# Fitting a helical minibinder to a β-sheet on a Curtobacterium beta-lactamase family protein

An exposed β-sheet offers a binder little to bury. On this target, a beta-lactamase family protein from Curtobacterium, hydrophobic side chains lie among acidic residues and glycines, so a helix must cover the greasy parts without stranding polar groups away from water.

Target sequence: MTLQESHQNVLDIFAAITSVVGEDGWAEGTESEWNGCSSQGGAGAQFMLTAIRNQPLSGTPDDVTKRVAAALKSRLGMEGIRVQHDETLSPPRTVIGYPNGYNGGTAADGFGLQFQTDPGFVGVIIYGHCVPGNPPKLGTPLNPRPSESSKPSGS

Starting 94-residue minibinder: MSEKEKKFEEKRKKLLKILEKEKEVLKKLLENTSDPEDKNELRILYHQIVFYILIITHIDLTESGEKWLKSISREVRESLLQLRKLKKKIKKNK

Predicted starting complex, target first:
């Protein structure tokens, strides 16, 4: 997996989430950054995307979160996504912690997704796969929609 | 600004200052820790702190936002204890 593929995977995960939750109302790019990590015994790069939406949901937290899990599975092939309603949190909320539950990410490459929601709030954090390379300098907020309009010219 | 708004903003600023400092300590520990088990424990705590910063930075003065602020204020105390324990564990593994 290349640095560009790992970055795009994070963007694709976020796009799947926004396709369910809503395309507008996100505080984009406020906490998105490239971090250094270790990959295959050398220098690695990991992209982190953070986003929050302070708007009422168009359904219950459970229903919306289940639809997010389904979109992640159908669009990206993410398997084994658990949706949990957690009454021990304050406020009580519905969460995805993928893989391996609420926190972390894989020990191998740090990949992970946290998605938390209550009726008026969604919080998302996505850690991309750590891949070989140096972290790029990132100074601009991320746009969750890839924009591509180049057409090849033919004669 | 109302007295309620002033207290909310004061508490938000205090928590962010603590969380940002904790984040920086964790970043440095992660850079300087080679043991895989210790590194994983640090990473889990780092992810939790980043998530708290995200929430605290963006919540509004609503009933939900006040609950988040109160809950995270309590949880930050626990995270500082966890960090202290991890630092001691890492020193012993040296």
């Amino acid at each position: 997996m290349t640095l560009q593929e790992s970055h795009q995977n994070v963007l694709d995960i976020f796009a799947a989430i926004t396709s369910v939750v809503g395309e507008d109302g996100w505080a984009e790019g406020t906490e998105s950054e490239w971090n250094g990590c270790s990959s295959q015994g050398g220098a690695g790069a990991q992209f982190m995307l953070t986003a929050i939406r302070n708007q009422p949901l168009s359904g219950t937290p459970d229903d919306v979160t289940k639809r997010v899990a389904a979109a992640l599975k159908s669009r990206l092939g993410m398997e084994g996504i658990r949706v949990q309603h957690d009454e021990t949190l304050s406020p009580p909320r519905t969460v995805i912690g993928y893989p391996n539950g609420y926190n972390g990410g894989t020990a191998a490459d740090g990949f992970g997704l946290q998605f938390q929601t209550d009726p008026g709030f969604v919080g998302v954090i996505i850690y991309g796969h750590c891949v070989p390379g140096n972290p790029p300098k990132l100074g601009t907020p991320l746009n969750p929609r890839p924009s591509e309009s180049s057409k090849p010219s033919g004669s | 600004m109302s007295e309620k708004e002033k207290k909310f903003e004061e508490k938000r600023k205090k928590l962010l200052k603590i969380l940002e400092k904790e984040k920086e300590v964790l970043k440095k520990l992660l850079e300087n820790t080679s043991d895989p088990e210790d590194k994983n424990e640090l990473r889990i705590l780092y992810h939790q702190i980043v998530f708290y910063i995200l929430i605290i930075t963006h919540i509004d003065l609503t009933e939900s936002g006040e609950k988040w602020l109160k809950s995270i204020s309590r949880e930050v105390r626990e995270s500082l204890l966890q960090l202290r324990k991890l630092k001691k564990k890492i020193k012993k593994n040296k």

Initially, the binder's helix 2 lay across the sheet, while Trp68 of its helix 3 met target Pro91, Arg93, Asp118 and Phe121. Every structure and outcome here came from prediction, not from experiment. Each variant was compared with the baseline, meaning the best design up to that point.

## The hydrophobic patch and the glycine loop

The first variant, L54A with I55E, ranked worse. In helix 2, Leu54 had rested on target Thr50, Ala51 and Ile52, and Ile55 on target Phe121. The variant could not be placed reliably. Removing nonpolar bulk and putting a carboxylate beside an aromatic ring could each have contributed.

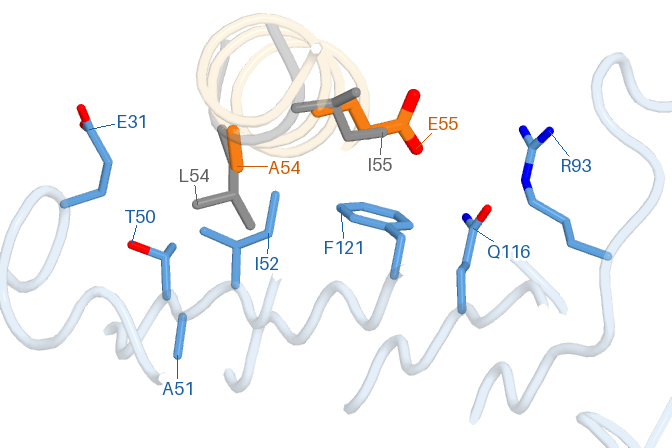
L54A and I55E overlaid on the earlier pose near target Thr50, Ile52 and Phe121, with old side chains gray, new ones orange and target residues blue. Throughout, dashed lines are the polar contacts of just the one model drawn; the description keeps to bonds found in a majority of the models.

Pairing K23E with I44A left the ranking about the same. Binder position 23, in helix 1, made no lasting contact with either charge. In helix 2, Ala44 still touched target Gly104, suggesting that isoleucine's extra bulk added little.

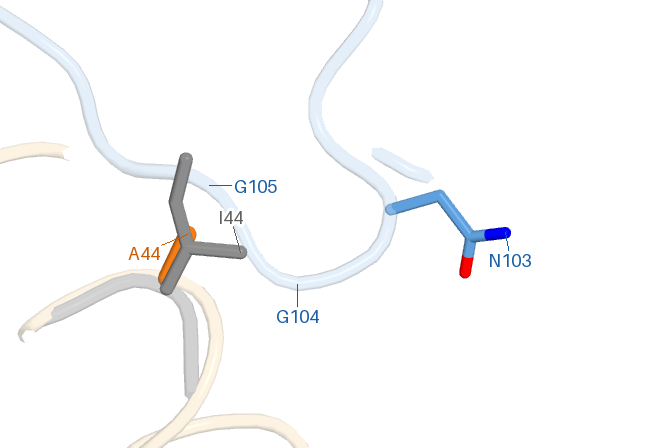
I44A beside target Asn103, Gly104 and Gly105.

K23F with I44T was computed to be unfavorable. The model no longer settled on a trustworthy pose, leaving the contact between binder position 44 and target Gly104 uncertain. Since binder Lys23 had been clear of the target and alanine was tolerated at 44, the contacts did not explain this result.

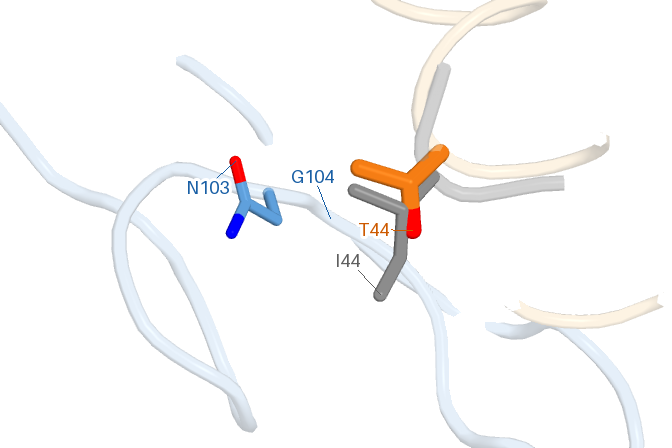
I44T near target Asn103 and Gly104.

## Helix 2 across the sheet

R43N with H47G ranked far better and became the baseline. Binder Arg43 had only grazed the target loop around Gly104 and Thr106, whereas Asn43 hydrogen-bonded to the backbone of target Gly36. Binder His47 had bonded to the target's Gly104 backbone and leaned on its Tyr127; Gly47 only brushed the sheet.

The pose shifted, bringing binder Pro36, Lys39 and Ile44 against target Ser38, Cys37 and Thr106, respectively, while binder Ser71 left target Ser90. Glycine usually costs helix stability, but here it may have let the helix settle where a short amide could reach the target's backbone. Neither mutation was tested alone.

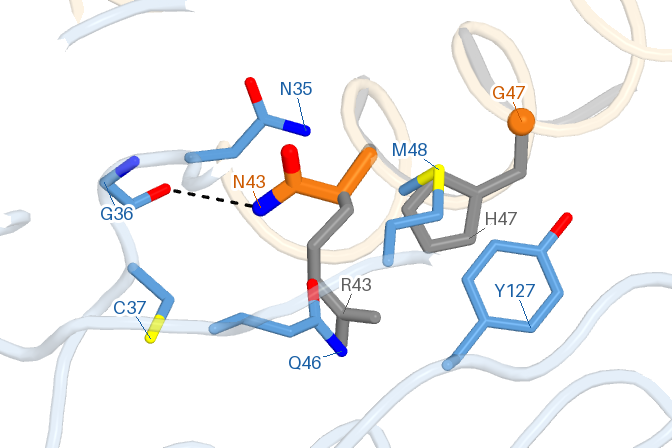
R43N and H47G near target Gly36, Met48 and Tyr127, with the old binder overlaid on the new pose.

I44T with L54K made no real difference to the ranking. Binder Thr44 added a hydrogen bond to target Thr106. Binder Lys54 kept leucine's packing on target Thr50, Ala51 and Ile52, presumably through its methylene groups, and bonded to the backbone of target Gly29. Losses elsewhere, including the bond from binder His58 to the target's Glu28 backbone, may have offset these gains.

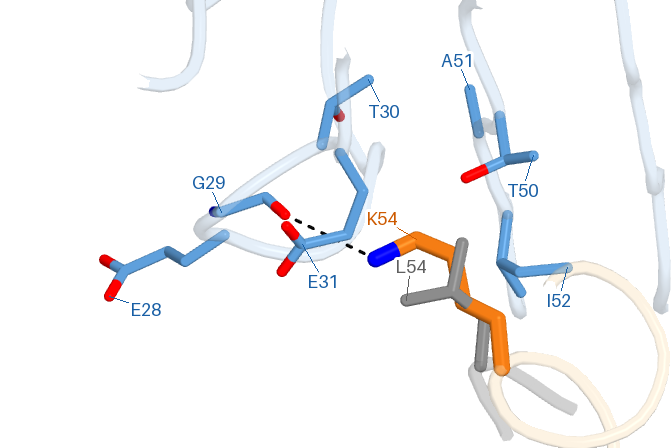
L54K among target Gly29, Thr30, Thr50 and Ile52.

L54Y with K67S was likewise computed to be neutral. Binder Tyr54 covered the same patch and bonded to the backbones of target Glu28 and Gly29. In helix 3, Ser67 bonded to the backbone of target Ser90, which Lys67 had merely skimmed. Binder His58 again lost its Glu28 bond, so interactions seemed to be traded with no net benefit.

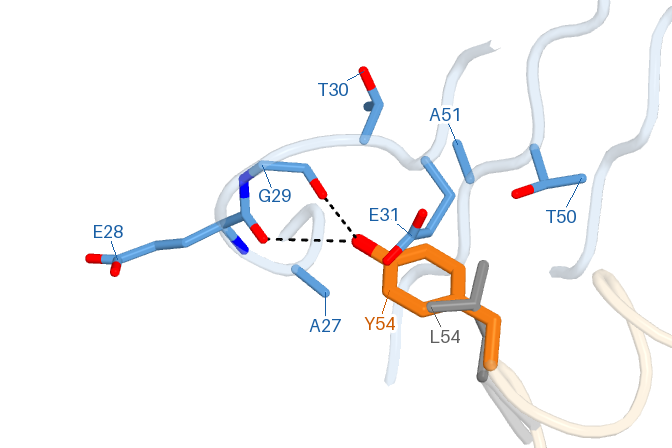
L54Y near target Glu28, Gly29 and Thr50.

## The Gly36 strand and its neighbors

K39W with Q48L was expected to reduce affinity sharply. Near the start of helix 2, Lys39 had packed on target Cys37. Trp39 also reached target Gln46 and bonded to the target's Gly36 backbone, but binder Asn43 lost its own bond there, and binder Tyr46 left target Asn35. Binder position 48 remained marginal as either residue, so crowding by the indole seemed the likelier cause.

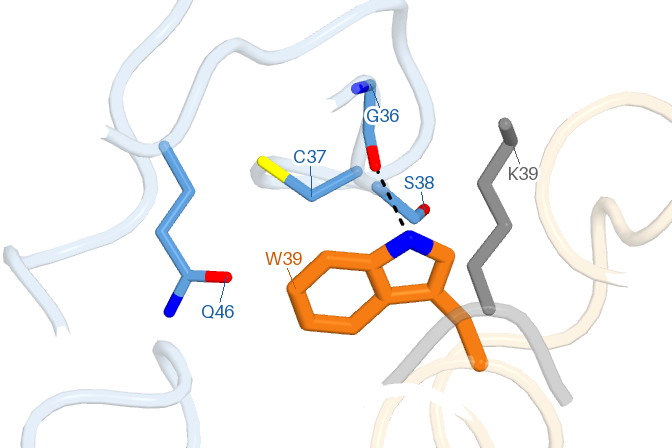
K39W against target Gly36, Cys37 and Gln46.

S34M with V50I ranked level with the baseline. Binder position 34, in a loop, only grazed target Ser38 before and after. In helix 2, Ile50 kept valine's contact with target Thr50 but not with target Glu31, so the extra carbon apparently found nothing more to fill.

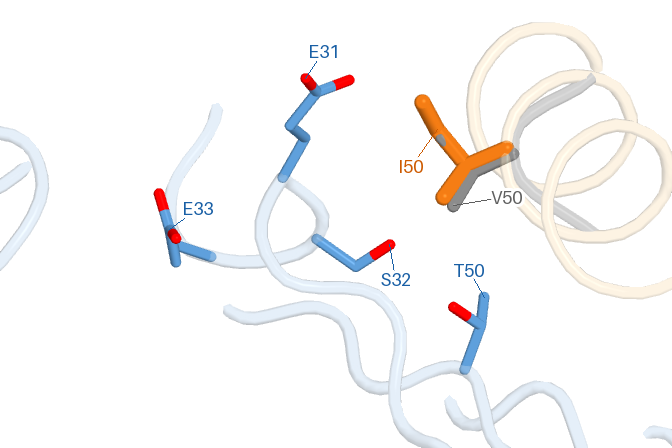
V50I beside target Glu31, Glu33 and Thr50.

The ranking also held steady for E31W with I44L. Binder position 31, in helix 1, stayed clear of the target. Binder Leu44 packed on target Tyr127 in place of Thr106 and retained a backbone-mediated hydrogen bond with Tyr127, consistent with a position accepting several uncharged side chains.

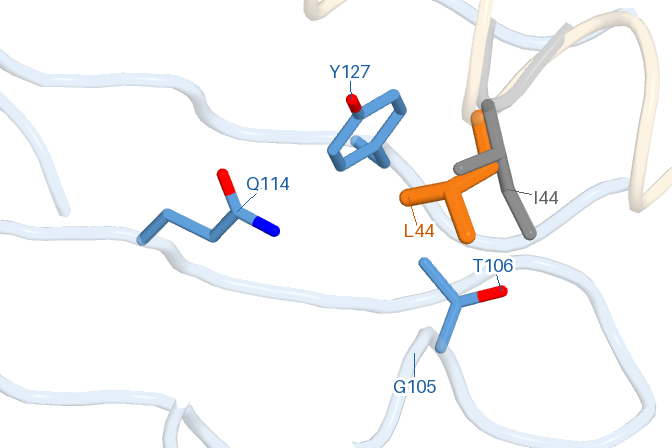
I44L near target Thr106 and Tyr127.

N43E with I44R was computed to be strongly unfavorable. Binder Glu43 lost the bond to target Gly36; unlike an amide, a charged carboxylate cannot donate to a backbone carbonyl, which may be why. Binder Arg44 touched target Gly104 but gave up both Thr106 and the Tyr127 bond. Either change could have been costly.

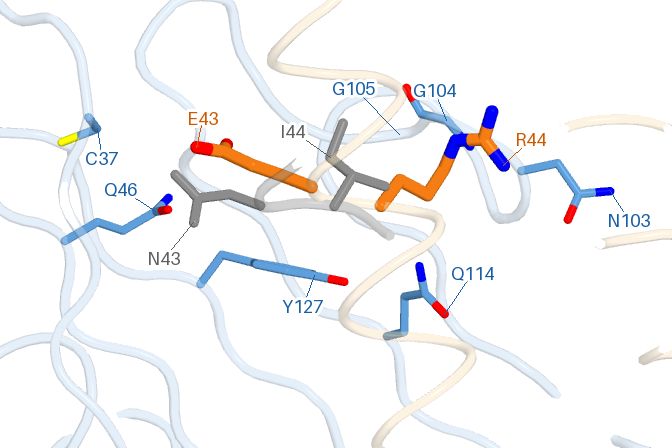
N43E and I44R near target Gln46, Gly104 and Tyr127.

K39Y with V50K ranked far worse. Like tryptophan, binder Tyr39 bonded to the target's Gly36 backbone while binder Asn43 let go. Binder Lys50 left target Thr50 for a salt bridge with target Glu33, and binder Tyr46 lost its packing on target Glu33 and Met48. Both newcomers appeared to gain contacts at a neighbor's expense.

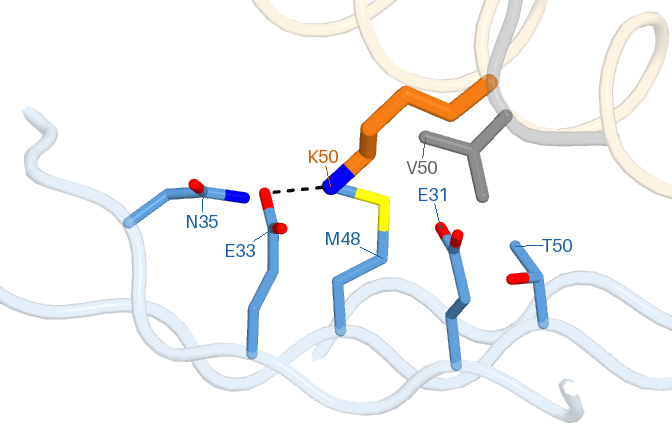
V50K near target Glu33, Met48 and Thr50.

## From Phe121 back across the sheet

I55W with D60K was expected to enhance affinity and was carried forward as the baseline. Binder Ile55 had packed only on target Phe121, while Trp55 also lay against target Arg93, a suitable partner for a broad aromatic face. Binder Phe51 gained target Ile52 and Phe121, and binder Trp68 added packing on target Asp118. In the binder's loop, Lys60 gave up aspartate's faint contact with target Asn54. Tryptophan was the more plausible contributor, although the charge reversal was not tested separately.

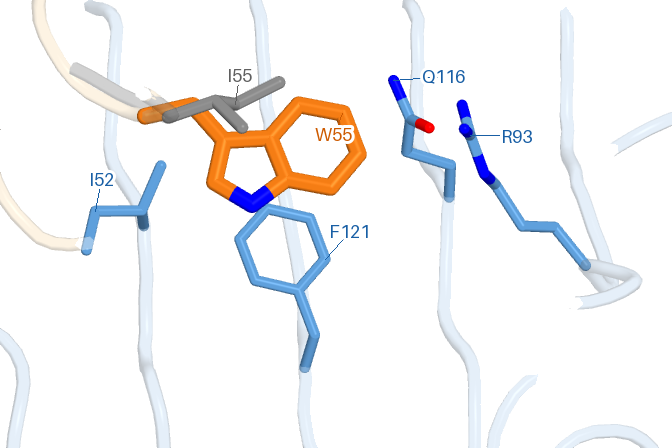
I55W beside target Arg93 and Phe121.

For N43D with Y46R, the computed outcome was highly unfavorable. Binder Asp43 lost the target Gly36 bond despite matching asparagine in size, again pointing to the amide. Binder Tyr46 had bonded to target Glu33 and covered target Glu33, Asn35 and Met48; Arg46 retained only Asn35, with no salt bridge to the nearby acid. Binder Phe51 also lost packing, and the cost could not be divided between the mutations.

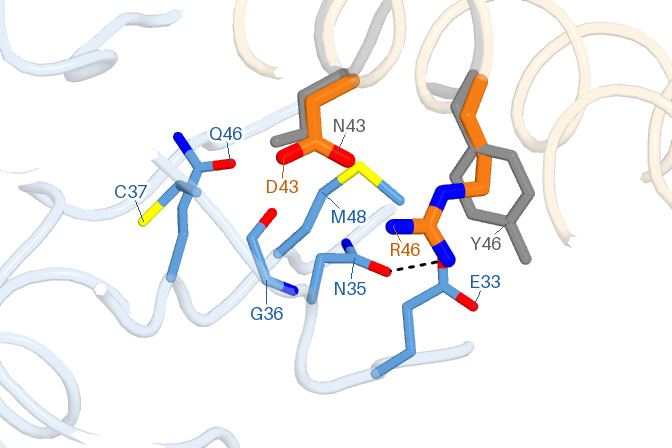
N43D and Y46R near target Glu33, Asn35, Gly36 and Met48.

Q48L with V50S ranked about equal to the baseline. Binder Leu48, like glutamine, only skimmed target Ile125 and Tyr127. Binder Ser50 lost most of valine's packing on target Met48 and Thr50, while binder Lys23 gained a salt bridge with target Glu33. Leucine's apparent harmlessness here strengthened the suspicion that K39W had caused the earlier drop.

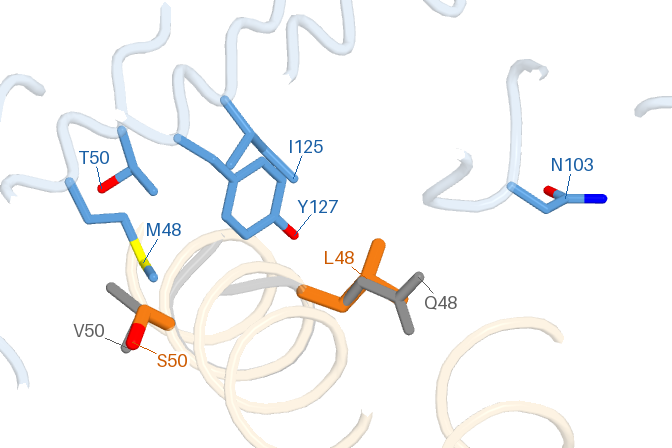
V50S and Q48L near target Met48, Thr50, Ile125 and Tyr127.

F51M with L54Q was expected to reduce affinity. Binder Phe51 had spanned target Ile52, Gln116, Phe121, Gly123 and Ile125, but Met51 reached only target Thr50 and Ile125. Binder Gln54 kept target Glu31 and Ile52 while leaving Gly29, Thr50 and Ala51. Thinner coverage of the sheet probably explained the decline, with either mutation potentially responsible.

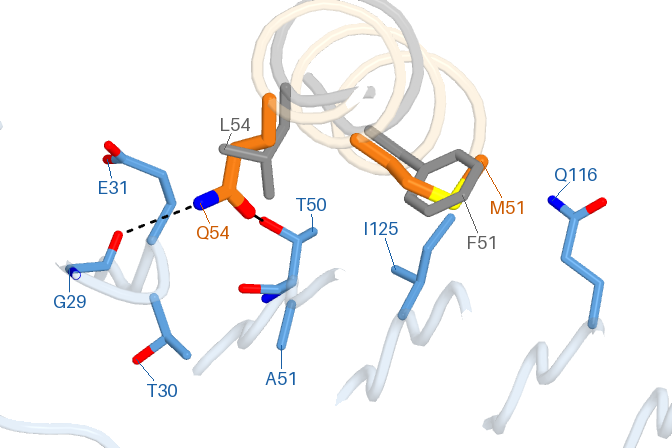
F51M and L54Q near target Glu31, Thr50, Gln116 and Ile125.

## What the predictions favor

The best design carried R43N, H47G, I55W and D60K. It ranked far better than the start, and its interface was predicted with confidence.

Final sequence: MSEKEKKFEEKRKKLLKILEKEKEVLKKLLENTSDPEDKNELNILYGQIVFYILWITHIKLTESGEKWLKSISREVRESLLQLRKLKKKIKKNK

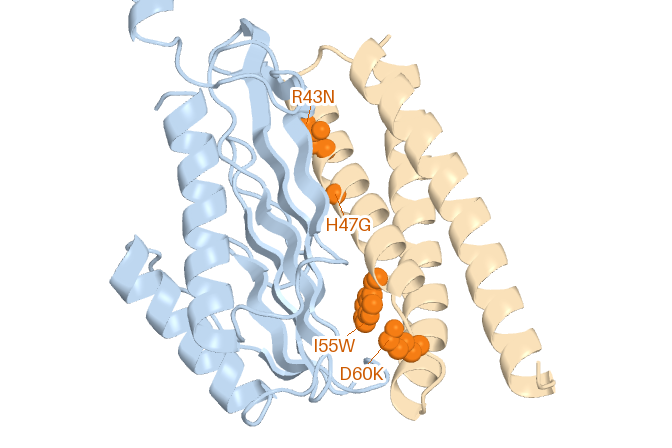
The final complex, with the target pale blue, the binder pale orange and the side chains that differ from the start as orange spheres.

At one end of helix 2, the predictions favored a neutral amide at binder position 43, bonded to the target's Gly36 backbone, together with glycine at 47. Every variant that lost this bond ranked far worse, although each carried two mutations. Next door, binder Tyr46 supplied a ring and a hydrogen bond over target Glu33, Asn35 and Met48.

At the other end, they favored aromatic coverage by binder Phe51, Trp55 and Trp68 around target Phe121, with binder Ser71 and Glu75 providing polar partners for target Arg93. Binder position 54 appeared to need a side chain that covered target Thr50, Ala51 and Ile52, as leucine, lysine and tyrosine did. Binder positions 44 and 50 were more forgiving, accepting several small or medium uncharged residues.

The changes to avoid, inferred from paired mutations, were aromatics at binder position 39, acids at 43 or 55, long cations at 44, 46 or 50, and reduced packing at 51 and 54. On this sheet, a new hydrogen bond or salt bridge brought no predicted benefit when it displaced an existing one.